# Nanobody design against a putative pre-16S rRNA nuclease

The target is a putative pre-16S rRNA nuclease from Bacillota. The site of interest is a largely helical, glutamate-rich surface with adjoining loops.

Target sequence: MQRVVGLDVGNKTIGVAVSDPLGLTAQGVTVLKRSQLTADVEAVINILERYQTQEVVIGLPLNMNGTKGPQAQVAEDFGAALQEQGIKISFIDERLTSVAAERVLLAGDVRRAKRKQVIDMLAAQLILEVYLQRRQAK

Starting nanobody: DVQLVESGGGVVQPGGSLRLSCVASGYSISGLRMGWYRQAPGKEREKVAHIGKEGMTNYADSAKGRFTISRDESKNTVYLQMNSLRPEDTAAYYCRALNLGLGLDYWGQGTLVTVSS

The predicted pose of the binder on its target:
């Protein structure tokens, strides 16, 4: 079994989660600060090598009417750049899952200075959890 | 600048083997992701195999089980061992060296592999 990496790709940050070796559970691991696409892609590839995986799932935040807004385009562009490097990419449509609702609940919990980084990691973790559940259900 | 020189191409019969070499100069391969690509006549260039800075390998479906990418940092060289060659493996083979965070993306000149009876 191989680990899977989950990504919450935004304009300024990328939340990162990784599965256990059996691909059953997800854990948020870090948040990367974005700079330039090429540097960001290289940083993600370094993480993938550390966890010995080539499989990535990315959350796709479509508008509720199914159209692509700027956030969905950012996620797709990043996924395409990784795919060009030989990485297996899957997307999770966030409209049709609990991810969008849970992001709102996570964002509403405002307590400490590091809270934004935690929210980004948990979003990545949630994205990965949805993917793993779908893969297991087949 | 990084220079990449491929060698080891040639003509071989189906079922045969070849070992390609890519010697890098101007930079240590220990800091680079390295790969082999190929381009058959009339087709787009496609990935064959990659090896990461920590040694993790990745293969195209067409190469899995037959080709092995490896590297020797002491010789600053990357290899592609190609076994069980088929006529559809006929192509120009190119070495690529990457570190996108440092703006490094270099290609070799290519070496020709022909598989025919």
């Amino acid at each position: 079994m191989q680990r899977v990496v989950g990504l919450d790709v935004g304009n300024k940050t990328i939340g990162v989660a990784v599965s256990d070796p059996l691909g059953l559970t997800a854990q948020g691991v870090t948040v990367l600060k974005r700079s330039q696409l090429t540097a960001d892609v290289e940083a993600v590839i370094n993480i993938l090598e550390r966890y010995q995986t080539q499989e990535v799932v990315i959350g796709l935040p479509l508008n509720m009417n199914g159209t692509k807004g700027p956030q969905a385009q950012v996620a797709e562009d990043f996924g395409a750049a990784l795919q060009e490097q030989g990485i297996k990419i899957s997307f999770i449509d966030e409209r049709l899952t609990s991810v969008a609702a849970e992001r709102v609940l996570l964002a509403g919990d405002v307590r400490r200075a590091k809270r934004k980084q935690v929210i980004d990691m948990l979003a990545a973790q949630l994205i990965l959890e949805v993917y793993l559940q779908r893969r297991q259900a087949k | 600048d990084v220079q990449l020189v491929e060698s080891g191409g040639g003509v071989v019969q189906p079922g045969g083997s070849l070992r390609l070499s890519c010697v890098a100069s101007g930079y240590s391969i220990s800091g680079l992701r390295m790969g082999w690509y190929r381009q058959a006549p009339g087709k787009e260039r496609e990935k064959v195999a990659h090896i990461g800075k920590e040694g993790m390998t990745n293969y195209a479906d067409s190469a899995k089980g037959r080709f092995t990418i490896s590297r020797d940092e002491s010789k600053n060289t990357v290899y592609l061992q190609m076994n069980s060659l088929r006529p559809e493996d006929t192509a120009a083979y190119y070495c690529r060296a990457l570190n996108l965070g440092l703006g490094l993306d270099y290609w070799g000149q290519g070496t020709l592999v022909t598989v025919s009876s």

All structures and binding outcomes here are predicted, not measured. Numbering runs sequentially along each chain, and residues belong to the binder unless assigned to the target.

## The loops facing target E42 and E49

The first candidate combines E54I and M56A in CDR2 with G101S in CDR3. The starting design has no reliable pose, so the old contacts are unknown. The predicted effect on binding is favorable. I54 and A56 rest against target E49 and hydrogen-bond to it through their backbones, while S101 meets target E42. Removing a negative charge near that acidic surface plausibly helps. All three replacements carry forward.

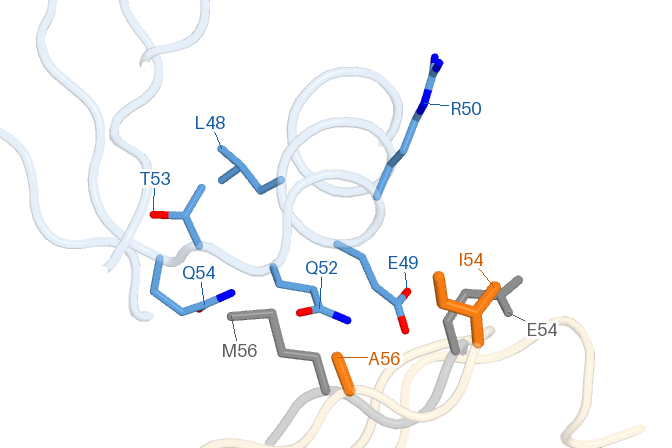
M56A and E54I near target E49, with old side chains gray, new ones orange and target residues blue. The close-ups each come from a single predicted structure, whose polar contacts are dashed; a bond that most other predictions lack is treated as absent in the text.

Next come R33N, G52N and N99S. In CDR1, R33 forms a salt bridge with target E42, lies against target I45 and hydrogen-bonds to target Q85. G52 and N99 graze target E49 and E42, respectively. The set is predicted to fall far short of the best design so far. No dependable pose emerges, perhaps partly because the salt bridge is gone.

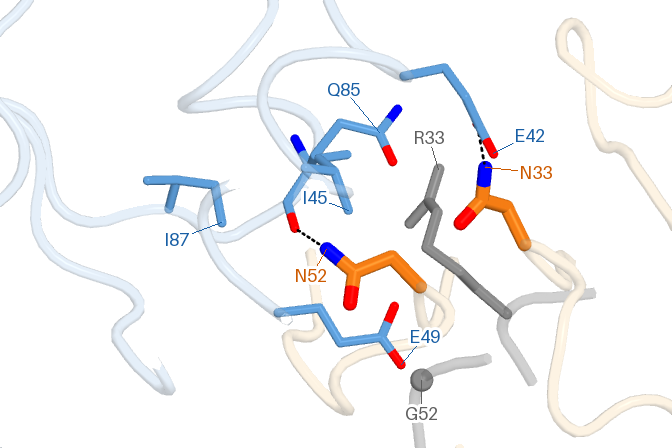
R33N and G52N near target E42, I45 and E49.

R33L, I54L and S101Y alter that same arginine, along with side chains resting on target E49 and E42. The target is expected to be bound far less well, and the placement is uncertain. Leucine at 33 is nonpolar and cannot reproduce arginine's polar bonds, which may contribute.

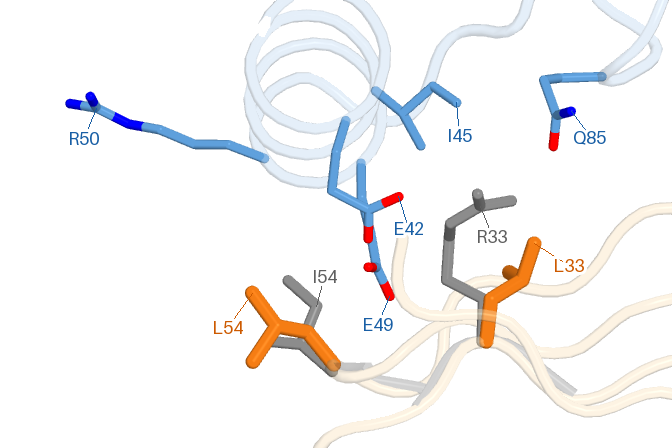
I54L and R33L on the earlier pose, near target E42 and E49.

G55S, N99I and L100M follow. The G55 backbone bonds to target E49, and N99 brushes target E42. L100 nestles among target T38, V41, E42 and Q85, its backbone bonding to that glutamate. Predicted affinity weakens sharply, with no settled pose. The CDR2 turn may need glycine's flexibility, or methionine may fit less snugly than leucine.

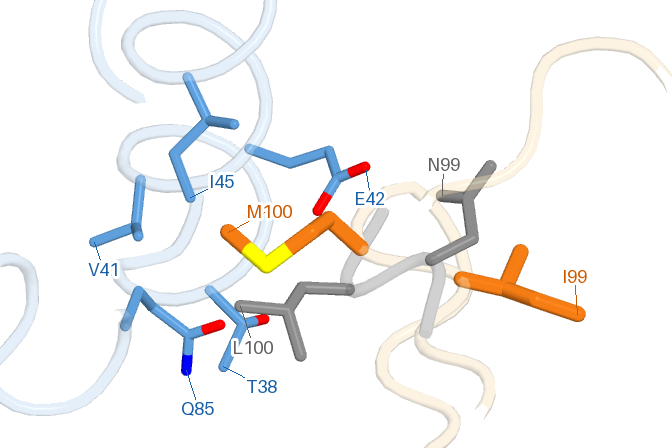
L100M and N99I on the earlier pose, near target T38, V41 and E42.

## Around target I45 and Q85

L32F changes a CDR1 residue with no lasting target contact, while R33H replaces the arginine spanning target E42, I45 and Q85. According to the model, the pair likely diminishes binding greatly. Without a credible pose, the contacts offer no explanation.

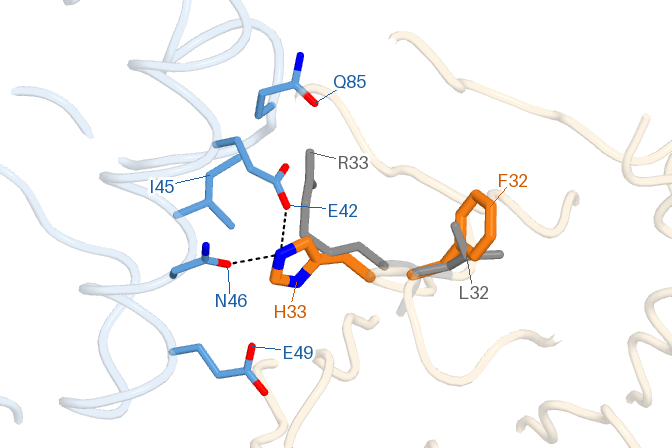
R33H and L32F near target E42, I45 and Q85.

R33H now comes with L98G, which removes a CDR3 side chain that only skims target Q85. The modelled complex seems far more tightly bound. H33 hydrogen-bonds to target E42 and lies against target I45. In the framework, Y37 gains a hydrogen bond to the target Q85 backbone, and K47 bonds to target Q54 and touches target G86.

Removing the leucine may let the framework settle closer. Because R33H also appears in the preceding candidate, its partner evidently matters. R33H and L98G both carry forward.

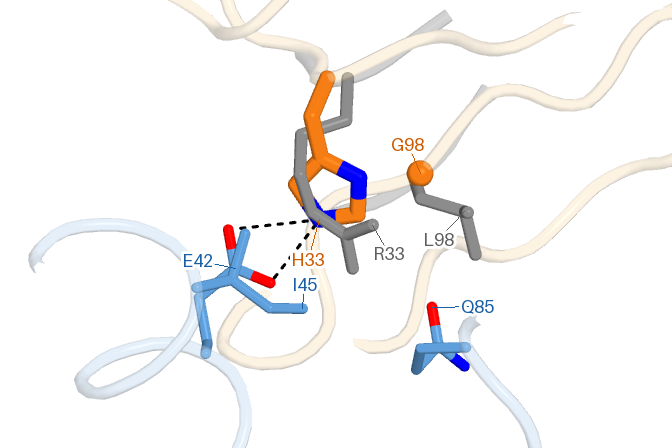
R33H and L98G near target E42, I45 and Q85.

H33R and I54L replace the histidine on target E42 and I45 and the isoleucine on target E49. The computed effect on binding is strongly unfavorable. L54 keeps the same contacts, but R33 pairs with target E49 and the pose shifts. K47 and H50 find new hydrogen bonds, while Y37 and K47 lose theirs to the target Q85 backbone, and K47 lets go of target Q54. The longer arginine may displace the framework, though its effect is not isolated.

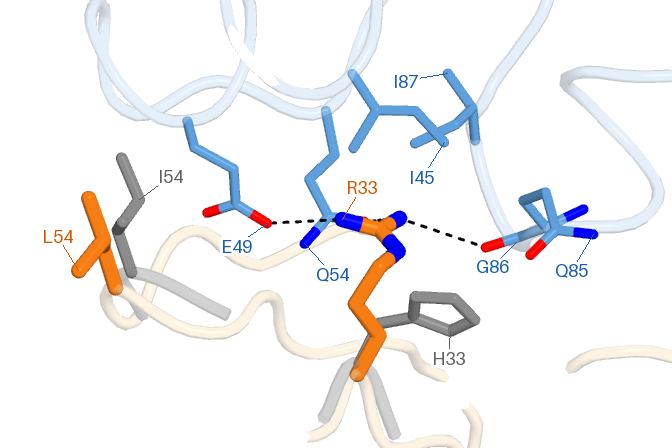
H33R and I54L near target I45, E49 and Q85, with the old binder laid onto the new pose.

## CDR2 and its neighbors along the acidic surface

K53E, G55Y and N58R all fall in CDR2. K53 forms a salt bridge with target E42 and a hydrogen bond with target N46, and both the K53 and G55 backbones bond to target E49. N58 bonds to the target Q52 backbone and touches target T53 and Q54. In prediction, the set badly underperforms the best design so far and has no clear placement. Charge repulsion at 53 is one plausible cause.

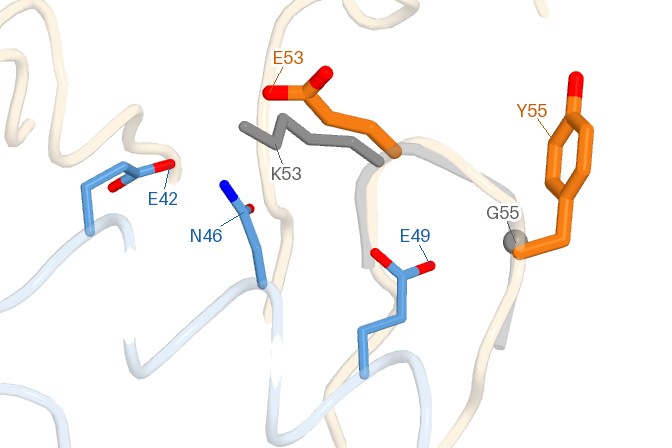
K53E and G55Y on the earlier pose, near target E42, N46 and E49.

H33K, I54H and A56Y change the histidine at target E42 and both side chains lying on target E49. The target is predicted to be held much more weakly. No reliable pose forms; tyrosine may crowd the CDR2 turn, or lysine may substitute poorly for the compact histidine ring.

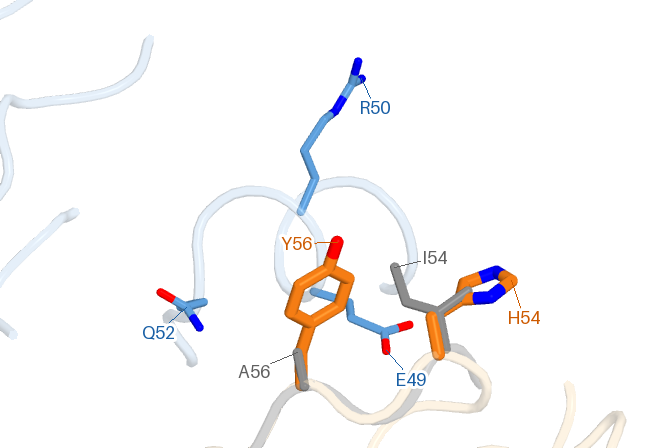
A56Y and I54H on the earlier pose, near target E49, R50 and Q52.

G52Y enlarges a residue that grazes target E49. R96H replaces a CDR3 arginine that binds both the charge and the backbone of target E84 and leans on target Q85. Computed affinity drops steeply. In a different pose, Y52 contacts target I45 and hydrogen-bonds to target E49 and Q54, while H96 has no steady partner. The new contacts apparently cannot compensate for the lost arrangement.

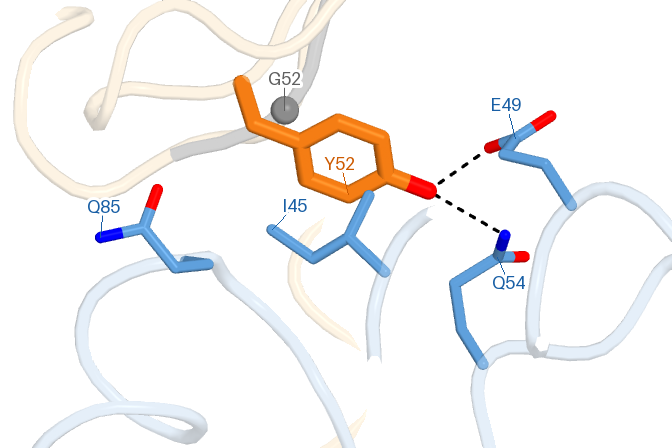
G52Y near target I45, E49 and Q54, with the old binder laid onto the new pose.

K53S, G55S and A56L alter residues whose backbones hold target E49. The model suggests much poorer binding and leaves the pose unresolved. Serine cannot supply lysine's salt bridge to target E42, and the added bulk at 55 and 56 could distort the turn.

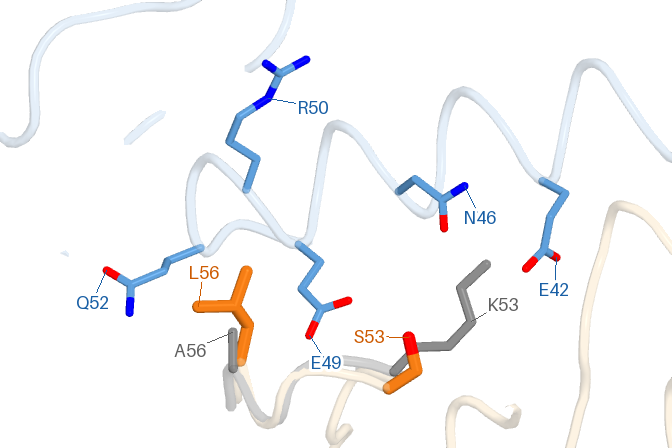
K53S and A56L on the earlier pose, near target E42, N46 and E49.

## CDR3 and the span from target E84 to E49

G55N, N99H and L100N affect a backbone bond to target E49, a glancing contact with target E42 and the leucine beside target V41. The modelled complex seems far looser, with no trustworthy pose. Polar asparagine probably suits the leucine's partly nonpolar seat poorly.

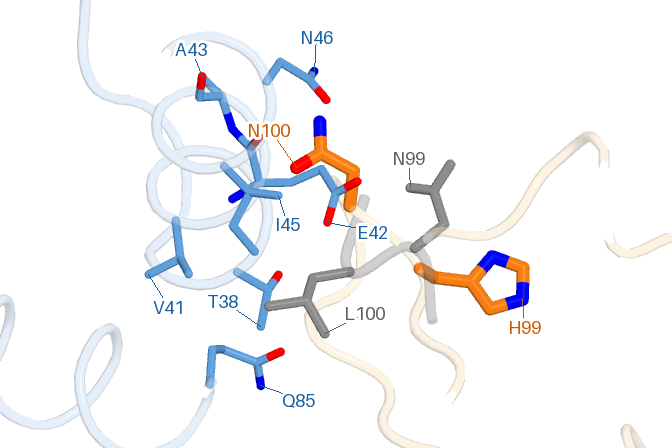
L100N and N99H on the earlier pose, near target T38, V41 and E42.

K53D, A56K and R96N replace the partners of target E42, E49 and E84, respectively. The predicted effect on binding is very unfavorable, and no pose is convincing. Both salt-bridging side chains are gone, and a lysine at 56 apparently does not make up for them.

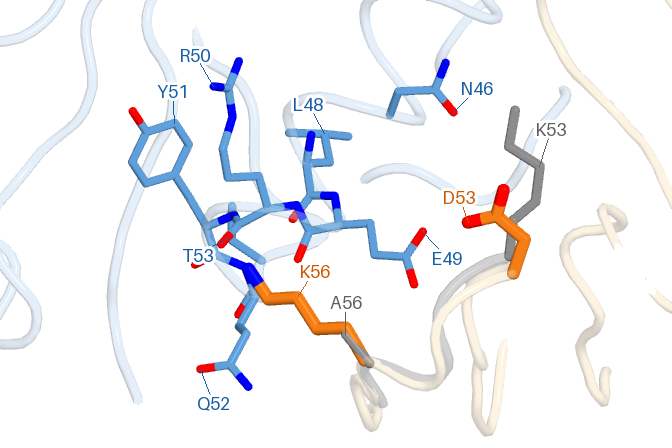
K53D and A56K on the earlier pose, near target N46, E49 and R50.

R96N and L100Y change the arginine at target E84 and the leucine between target V41 and Q85. The pair is computed to trail the best design so far by a wide margin, without a definite pose. Lost charge pairing, an oversized ring or both could be responsible.

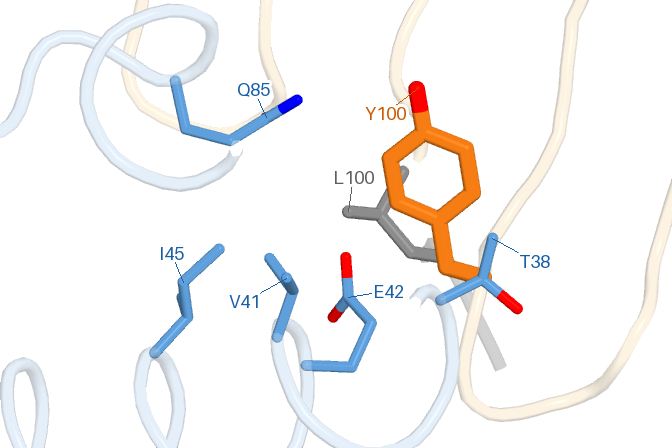
L100Y near target T38, V41, E42 and Q85.

G52N and I54Y replace residues that brush and rest on target E49, respectively. The target is expected to be bound far worse. The placement is unreliable, possibly because larger side chains disturb the backbone around that glutamate.

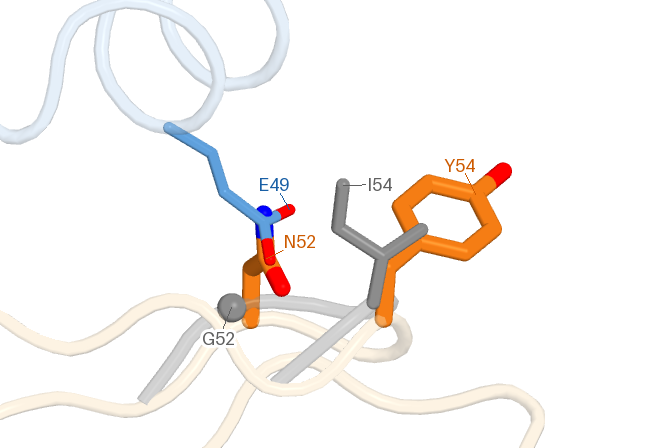
I54Y and G52N on the earlier pose, beside target E49.

H33K, K53Y and S101K each replace a residue touching target E42. Predicted affinity falls heavily, and no firm pose remains. Net positive charge rises, which suggests that position and fit matter more than charge alone.

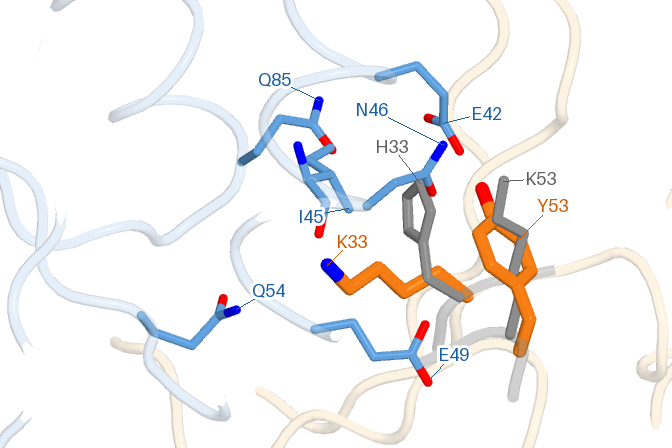
K53Y and H33K on the earlier pose, near target E42, I45 and N46.

A56G and S101N change small residues on target E49 and E42, while D105N neutralizes a CDR3 charge close to target E84. By the model's account, binding likely declines greatly, and the pose is undetermined. Any relief from repulsion may be outweighed by a floppier turn or a poorer fit at 101.

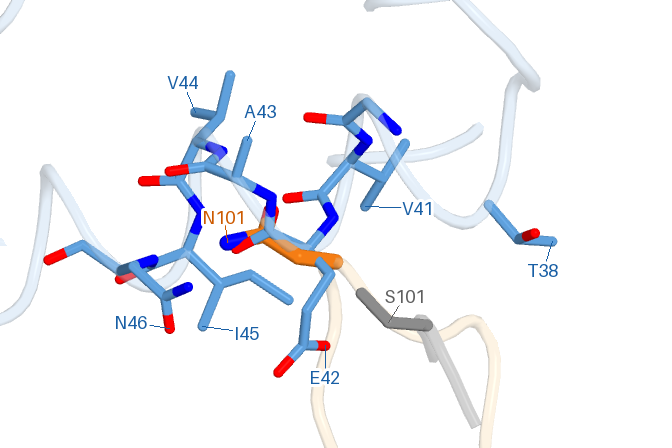
S101N on the earlier pose, near target T38, V41 and E42.

R96K and L100I keep the positive charge facing target E84 and the nonpolar character facing target V41. The predicted complex seems much more loosely bound, with no secure pose. Arginine's hydrogen-bonding geometry or leucine's branching may matter, but the two effects cannot be separated.

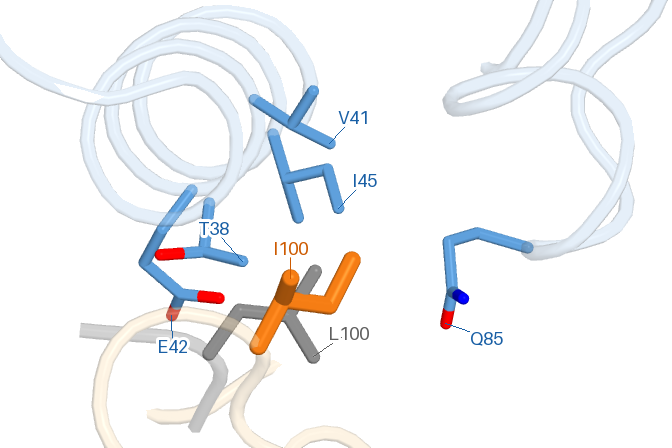
L100I near target T38, V41, E42 and Q85.

## The whole interface

The best design overall carries E54I, M56A, G101S, R33H and L98G. It is predicted to bind far better than the start, with moderate confidence in its interface.

Final sequence: DVQLVESGGGVVQPGGSLRLSCVASGYSISGLHMGWYRQAPGKEREKVAHIGKIGATNYADSAKGRFTISRDESKNTVYLQMNSLRPEDTAAYYCRAGNLSLGLDYWGQGTLVTVSS

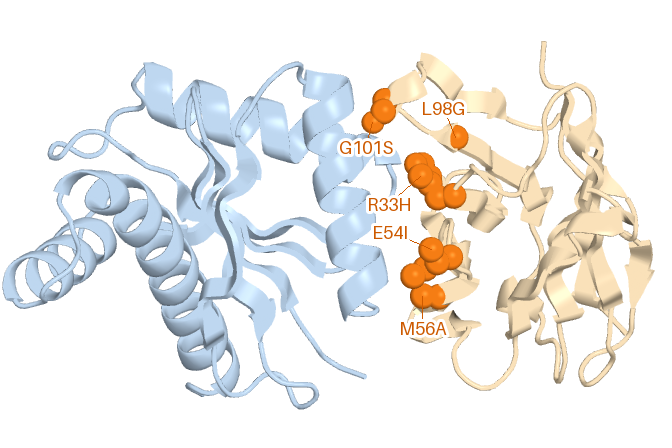
The final complex, with the target pale blue, the binder pale orange and side chains that differ from the start as orange spheres.

The predictions favor a CDR2 turn whose backbone, from 53 to 56, holds target E49, with isoleucine at 54 and small residues at 52, 55 and 56. They also favor well-placed positive charges: K53 at target E42 and R96 at target E84. Nonpolar L100 sits against target T38 and V41, while compact, polar H33 and S101 meet target E42. With histidine at 33 and glycine at 98, Y37, K47, H50 and N58 engage the surface around target Q54 and Q85.

Every candidate combines replacements, so preferences at single positions remain inferences. Within that limit, the predictions argue against acidic residues at 53 or 54, added bulk in the CDR2 turn, exchanging H33 for a long basic side chain, and replacing R96 and L100, even with close chemical relatives.